# Changes to a nanobody against a Rhodospirillales response regulator receiver domain

Target, a response regulator receiver domain protein from Rhodospirillales: MHVQVKIRAASRALRLLVAEDEAVIALGLKQFLLSAGHDVCGIVATADDAVAAAGRLHPDLVLMDIMLRNGDGVDAACSIWEAYRIRSLFMSALDMATQRDRAAAAYPLGFLTKPYRCEDLLSRLEQAACAGIGA

Starting nanobody (VHH): QVQLVESGGGSVQAGGSLRLSCAASGVTVSTLPMGWFRQAPGKQREFVAAILPGSNTTYYADSVKGRFTITRDNAKNTMYLQMDSLKPEDTAVYYCNALGIDSGGYLRDYWGQGTQVTVSS

The predicted pose of the binder on its target:
């Protein structure tokens, strides 16, 4: 391998909670996000743990996989928004058309369809920081 | 094109040992987050172990800590899982996994086809 990706440093660091049940993906995302200047305050593998961790850690934003083992990432994001006013950026392998209406209750930052570019993820995080997320 | 091929599975008595191999092509194993997962009949796939590039930090599921060891051989472009003190509950198909960035800049996960491990009591 070796994709030499020139990563633009974040204008402001965000504290991110990663909700992803595939551990290698979650750990790889953590390394990538740290290299881009963000902080990863937690990694969780289930919907219930995402809700609990959001309350305990108070991240600026949740990176939420829709398809979590033992739960529904959309339901978790809705609970997190209702309880803590923390928004989510959703990640999904599926077209989000069927999920968009249900997900609206979470006041999501947006959606990334897998596979997504590293640059697109970072651009969404930069947009969130510029819009005052975590300020 | 990235391919991951597992080998080294088989049947062993409880208390025995096996070493699984994950041979990679199209990527250099020292540069990727990699790991092992397993799936027993009727169960969901579960995490076993991971190794990160650079630091070579390792992570293990609680059920295998102290019995399994993940390593990497850069010269052979191969990741290994040493499984000691095997138990019948370790019976599963074992998969290797890697997270990479393709030439277009896309994050992709890669999976092997799996290798069967059977531990008899």

The site had two parts. The nanobody's framework and all three CDRs met target residues Glu22 to Gln31, a mostly helical, largely nonpolar stretch. CDR3 also ran along target Pro115 to Cys118, pairing backbone to backbone.

Numbering is sequential along each chain and follows no antibody scheme. All structures and outcomes were computed, and none was confirmed by experiment.

## Step 1: Gly105 to Leu

Changing CDR3 Gly105 to Leu was strongly disfavored by the calculation. The glycine had formed a backbone hydrogen bond with target Cys118, whereas the leucine variant could not be placed reliably on the target. This position may need glycine's flexibility or small size.

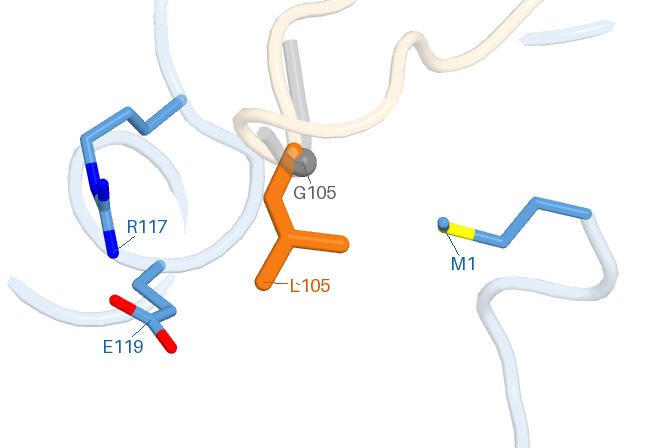
Gly105 to Leu near target Met1, Arg117 and Glu119, with the old side chain gray, the new one orange and target residues blue. The close-ups each come from a single predicted structure, whose polar contacts are dashed; the text counts only contacts that most of the models share.

## Step 2: Asp109 to Ser

A large improvement in binding was predicted when CDR3 Asp109 became Ser. Both residues lay against target Ile25, and binder Ile101 gained a contact with target Val5. A small, neutral side chain probably costs less to bury beside isoleucine than a carboxylate does. This design became the running best.

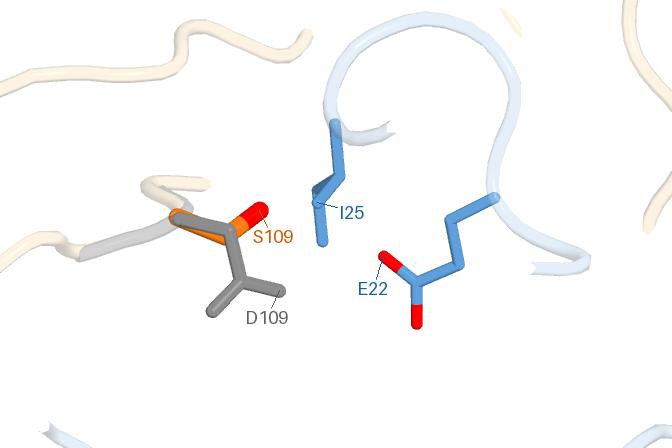
Asp109 to Ser, with target Glu22 and Ile25.

## Step 3: Leu107 to Phe

The calculation favored changing CDR3 Leu107 to Phe. The phenylalanine kept leucine's backbone hydrogen bond to target Tyr116 and its packing against Tyr116 and Cys118, and also reached target Leu29 and Phe32. The larger ring apparently filled a hydrophobic pocket between the two parts of the site. It joined Ser109 in the running best.

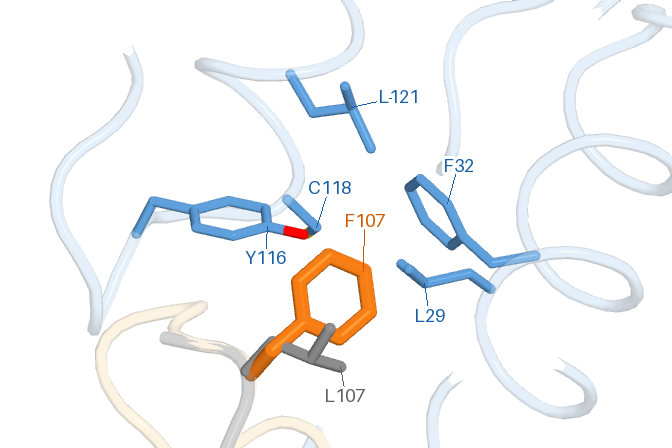
Leu107 to Phe among target Leu29, Phe32, Tyr116, Cys118 and Leu121.

## Step 4: Asp102 to Ser and Ser103 to Val

Changing CDR3 Asp102 to Ser and Ser103 to Val was predicted to impair binding. Asp102 had made no stable contact, and Ser103 had only grazed target Met1. Afterwards both positions brushed target Val3, with Val103 still near Met1. Such faint contacts did not explain the loss, and both changes were dropped.

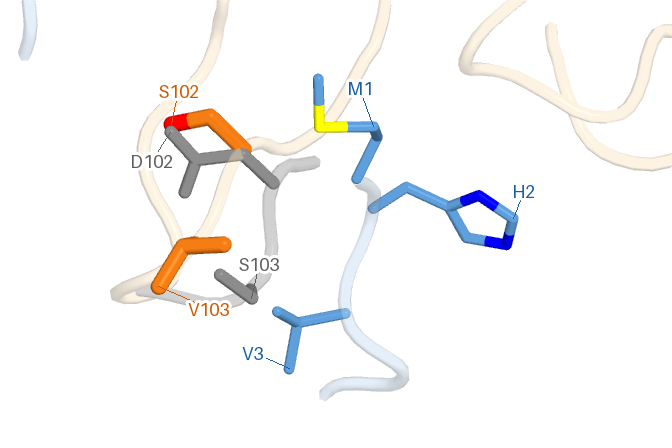
Asp102 to Ser and Ser103 to Val, near target Met1, His2 and Val3.

## Step 5: Tyr59 to Gly

Replacing CDR2 Tyr59 with Gly sharply impaired predicted binding. The tyrosine had rested on target Leu27, and glycine had no side chain to take its place. Uncovering that leucine was the likely cost, so Tyr59 stayed.

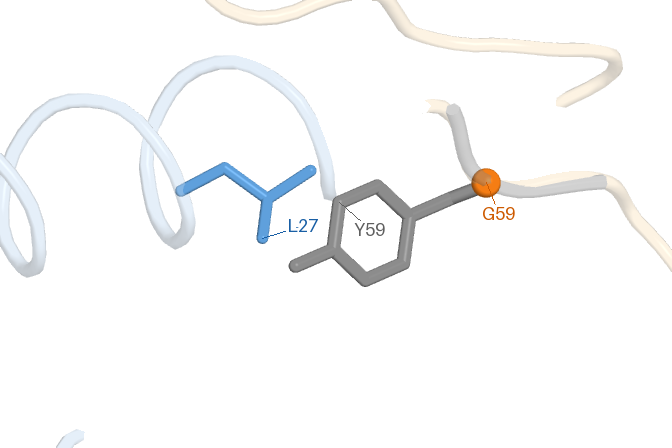
Tyr59 to Gly, beside target Leu27.

## Step 6: Gly26 to Arg

Changing CDR1 Gly26 to Arg left predicted binding essentially unchanged. A glancing contact with target Met1 became a backbone-to-backbone hydrogen bond. A bond to the probably mobile end of a chain may be worth little, and the change was not kept.

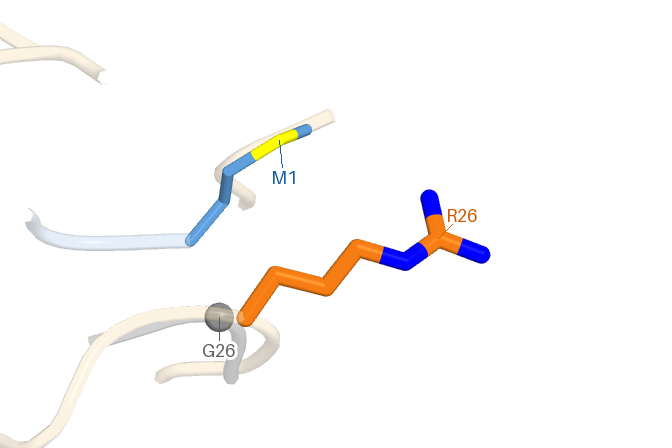
Gly26 to Arg, beside target Met1.

## Step 7: Gly104 to His

The calculation was indifferent to changing CDR3 Gly104 to His. Both residues hydrogen-bonded to target Arg117 through their backbone, and the imidazole found no partner of its own. The running best kept glycine.

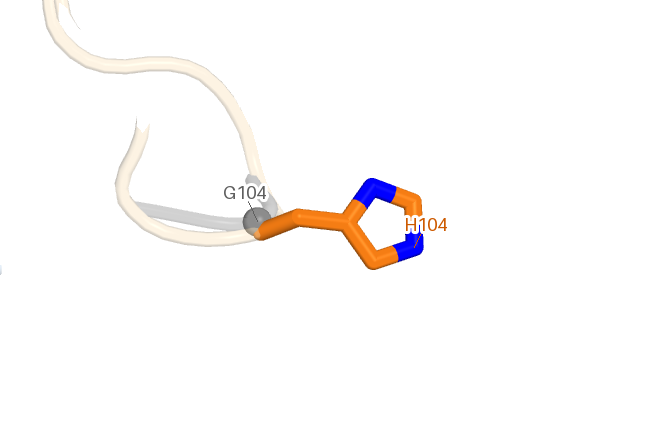
Gly104 to His, with no target residue close enough to be drawn.

## Step 8: Leu99 to Pro

Changing CDR3 Leu99 to Pro was disfavored by the calculation. Leucine had covered target Ile25 and Gly28, while proline reached only Gly28. Binder Phe107 lost target Phe32, and binder Pro53 lost target Gln31. New contacts, including a hydrogen bond from the backbone of binder Thr31 to target Gln31, evidently did not compensate. Leu99 was retained.

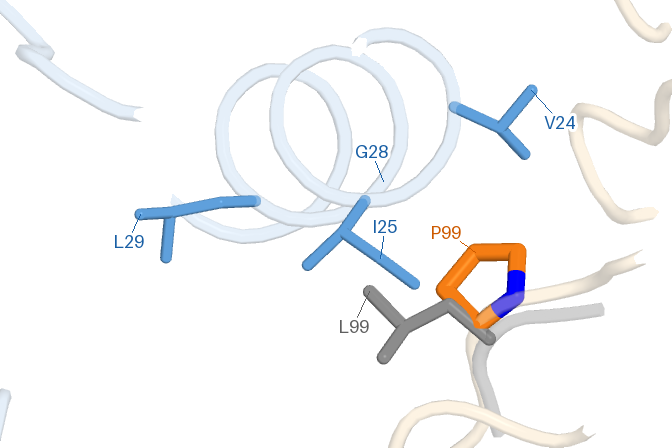
Leu99 to Pro, with target Val24, Ile25, Gly28 and Leu29.

## Step 9: Gly26 to Tyr and Tyr59 to Leu

Predicted binding fell when CDR1 Gly26 became Tyr and CDR2 Tyr59 became Leu. Position 26 lost its faint touch on target Met1, and position 59 no longer held target Leu27. Step 5 made the second loss the likelier cause, although neither change was tested alone. Both were discarded.

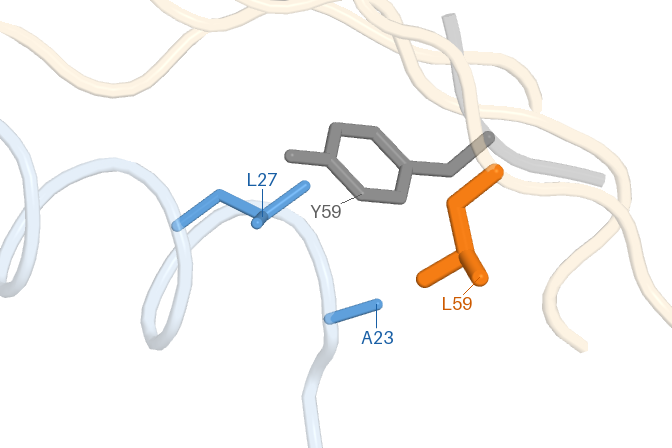
Tyr59 to Leu, with target Ala23 and Leu27.

## Step 10: Phe107 to Tyr

Changing CDR3 Phe107 to Tyr was predicted to impair binding severely. The ring kept target Leu29, Tyr116 and Cys118, and the backbone bond survived, but contact with target Phe32 disappeared. Binder Leu52 picked up target Gln31. The added hydroxyl was probably too polar or too bulky for the pocket, and Phe107 stayed.

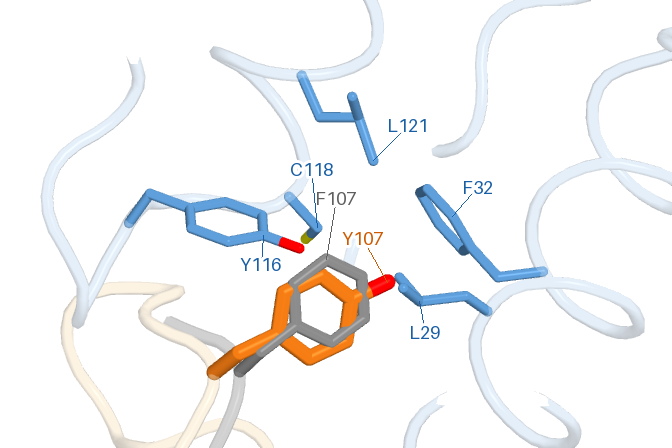
Phe107 to Tyr among target Leu29, Phe32, Tyr116, Cys118 and Leu121.

## Step 11: Asn97 to Tyr and Leu99 to Asp

The calculation strongly disfavored changing Asn97 to Tyr together with Leu99 to Asp. These CDR3 residues had lain on the target helix, Asn97 against Val24 and Leu99 against Ile25 and Gly28. The variant had no dependable binding arrangement and was set aside. Crowding by tyrosine, a charge on a nonpolar surface, or both could have been responsible.

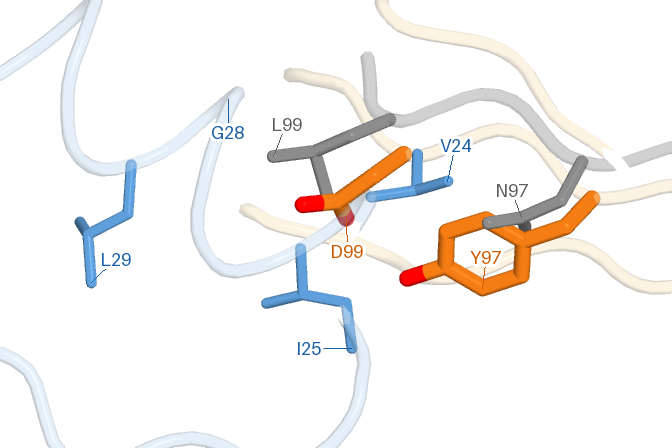
Asn97 to Tyr and Leu99 to Asp, with target Val24, Ile25, Gly28 and Leu29.

## Step 12: Tyr59 to Arg

Changing CDR2 Tyr59 to Arg brought a large predicted loss of binding. Despite its length, arginine failed to keep the contact with target Leu27, as glycine and leucine had. This suggested that tyrosine's broad ring was what suited the spot, and it remained.

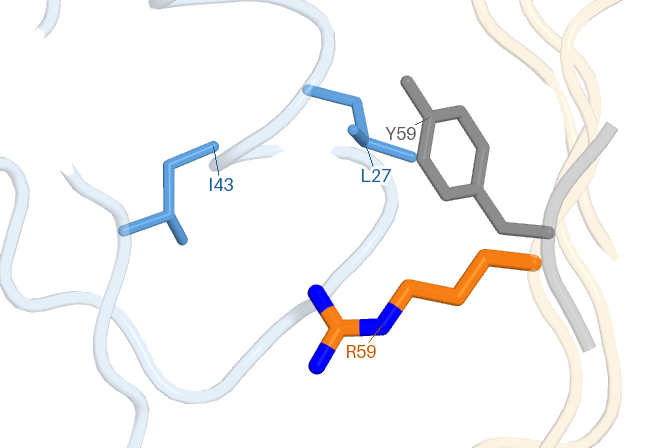
Tyr59 to Arg, with target Leu27 and Ile43.

## Step 13: Tyr110 to Trp

Enlarging CDR3 Tyr110 to Trp was disfavored by the calculation and was not kept. Neither residue touched the target consistently, but the backbone of binder Gly104 lost its hydrogen bond to target Arg117. The larger ring may have acted indirectly by shifting the loop.

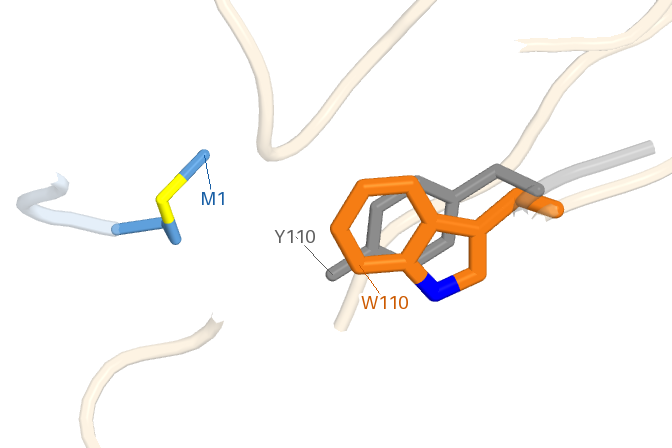
Tyr110 to Trp, with target Met1.

## Step 14: Tyr106 to Lys

Changing CDR3 Tyr106 to Lys made no appreciable difference to predicted binding. Lysine lay along target Pro115, Tyr116 and Arg117 just as tyrosine had, so its aliphatic stem apparently served as well as a ring. The running best was unchanged.

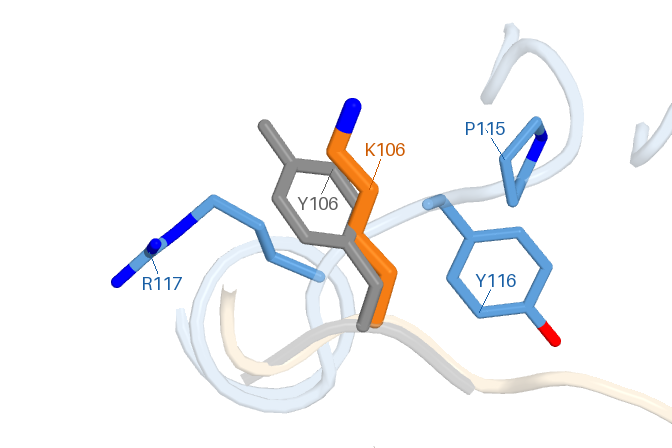
Tyr106 to Lys, along target Pro115, Tyr116 and Arg117.

## Step 15: Ser30 to Ile and Pro33 to Ala

Changing Ser30 to Ile and Pro33 to Ala, both in CDR1, was predicted to improve binding. Position 30 made no lasting contact before or after, while position 33 moved from target Gly28 to Leu27. Binder Leu32 settled against target Gly28 and Phe32, and binder Phe107 reached target Leu121, although binder Pro53 lost target Gln31. CDR1 seemed to have reseated with better hydrophobic packing, but neither change could be credited alone. Both entered the running best.

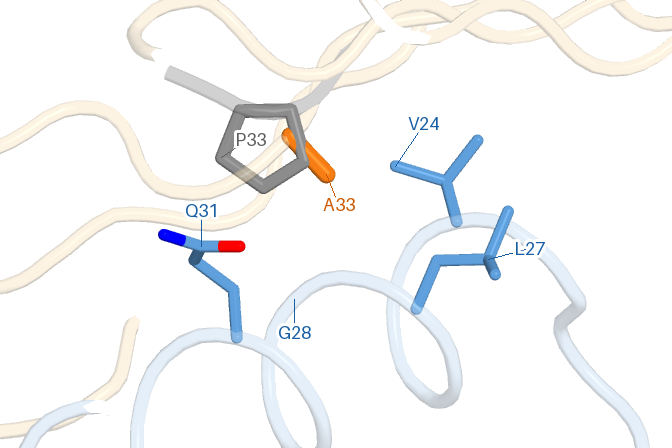
Pro33 to Ala, with target Val24, Leu27, Gly28 and Gln31.

## Step 16: Gly104 to Ala

Changing CDR3 Gly104 to Ala was neutral in the calculation. As with histidine, the backbone hydrogen bond to target Arg117 persisted, suggesting that the side chain mattered little. Binder Ile101 gained a contact with target Val5 to no evident benefit, and glycine was kept.

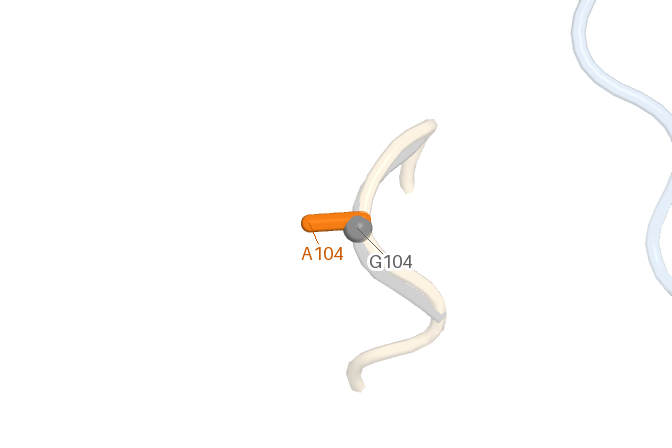
Gly104 to Ala, with no target residue near enough to be shown.

## The final design

The best design overall came from step 15 and carried Ser30 to Ile, Pro33 to Ala, Leu107 to Phe and Asp109 to Ser. The calculation favored it strongly over the start and modelled its interface with confidence.

Final nanobody: QVQLVESGGGSVQAGGSLRLSCAASGVTVITLAMGWFRQAPGKQREFVAAILPGSNTTYYADSVKGRFTITRDNAKNTMYLQMDSLKPEDTAVYYCNALGIDSGGYFRSYWGQGTQVTVSS

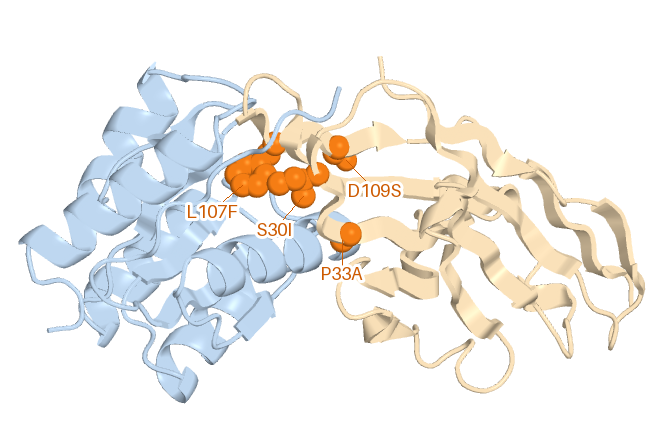
The whole final complex, with the target pale blue, the binder pale orange and side chains that differ from the start as orange spheres.

## What this target wants from a binder

The predictions favored close, nonpolar coverage of the target helix and the pocket beside it. Binder position 107 did best as phenylalanine, set among target Leu29, Phe32, Tyr116, Cys118 and Leu121. Binder Tyr59 suited target Leu27, binder Leu99 suited target Ile25 and Gly28, and a small neutral residue at 109 suited target Ile25. In CDR1, Ile30 and Ala33 were favored as a pair.

Along target Pro115 to Cys118, the favored designs kept backbone hydrogen bonds from binder positions 104, 105 and 107. Positions 104 and 106 tolerated other side chains, while 105 was best left as glycine. The framework also supplied a salt bridge from Arg45 to target Glu22, and packing from Phe37 and Phe47 onto target Val24 and Ala23, though these were never varied.

The predictions argued against leucine at binder position 105, a hydroxyl on the ring at 107, aspartate at 109, proline at 99, tryptophan at 110 and losing the ring at 59. They also disfavored Tyr97 with Asp99, and Ser102 with Val103. New contacts with the target's N-terminal residues brought no predicted gain by themselves.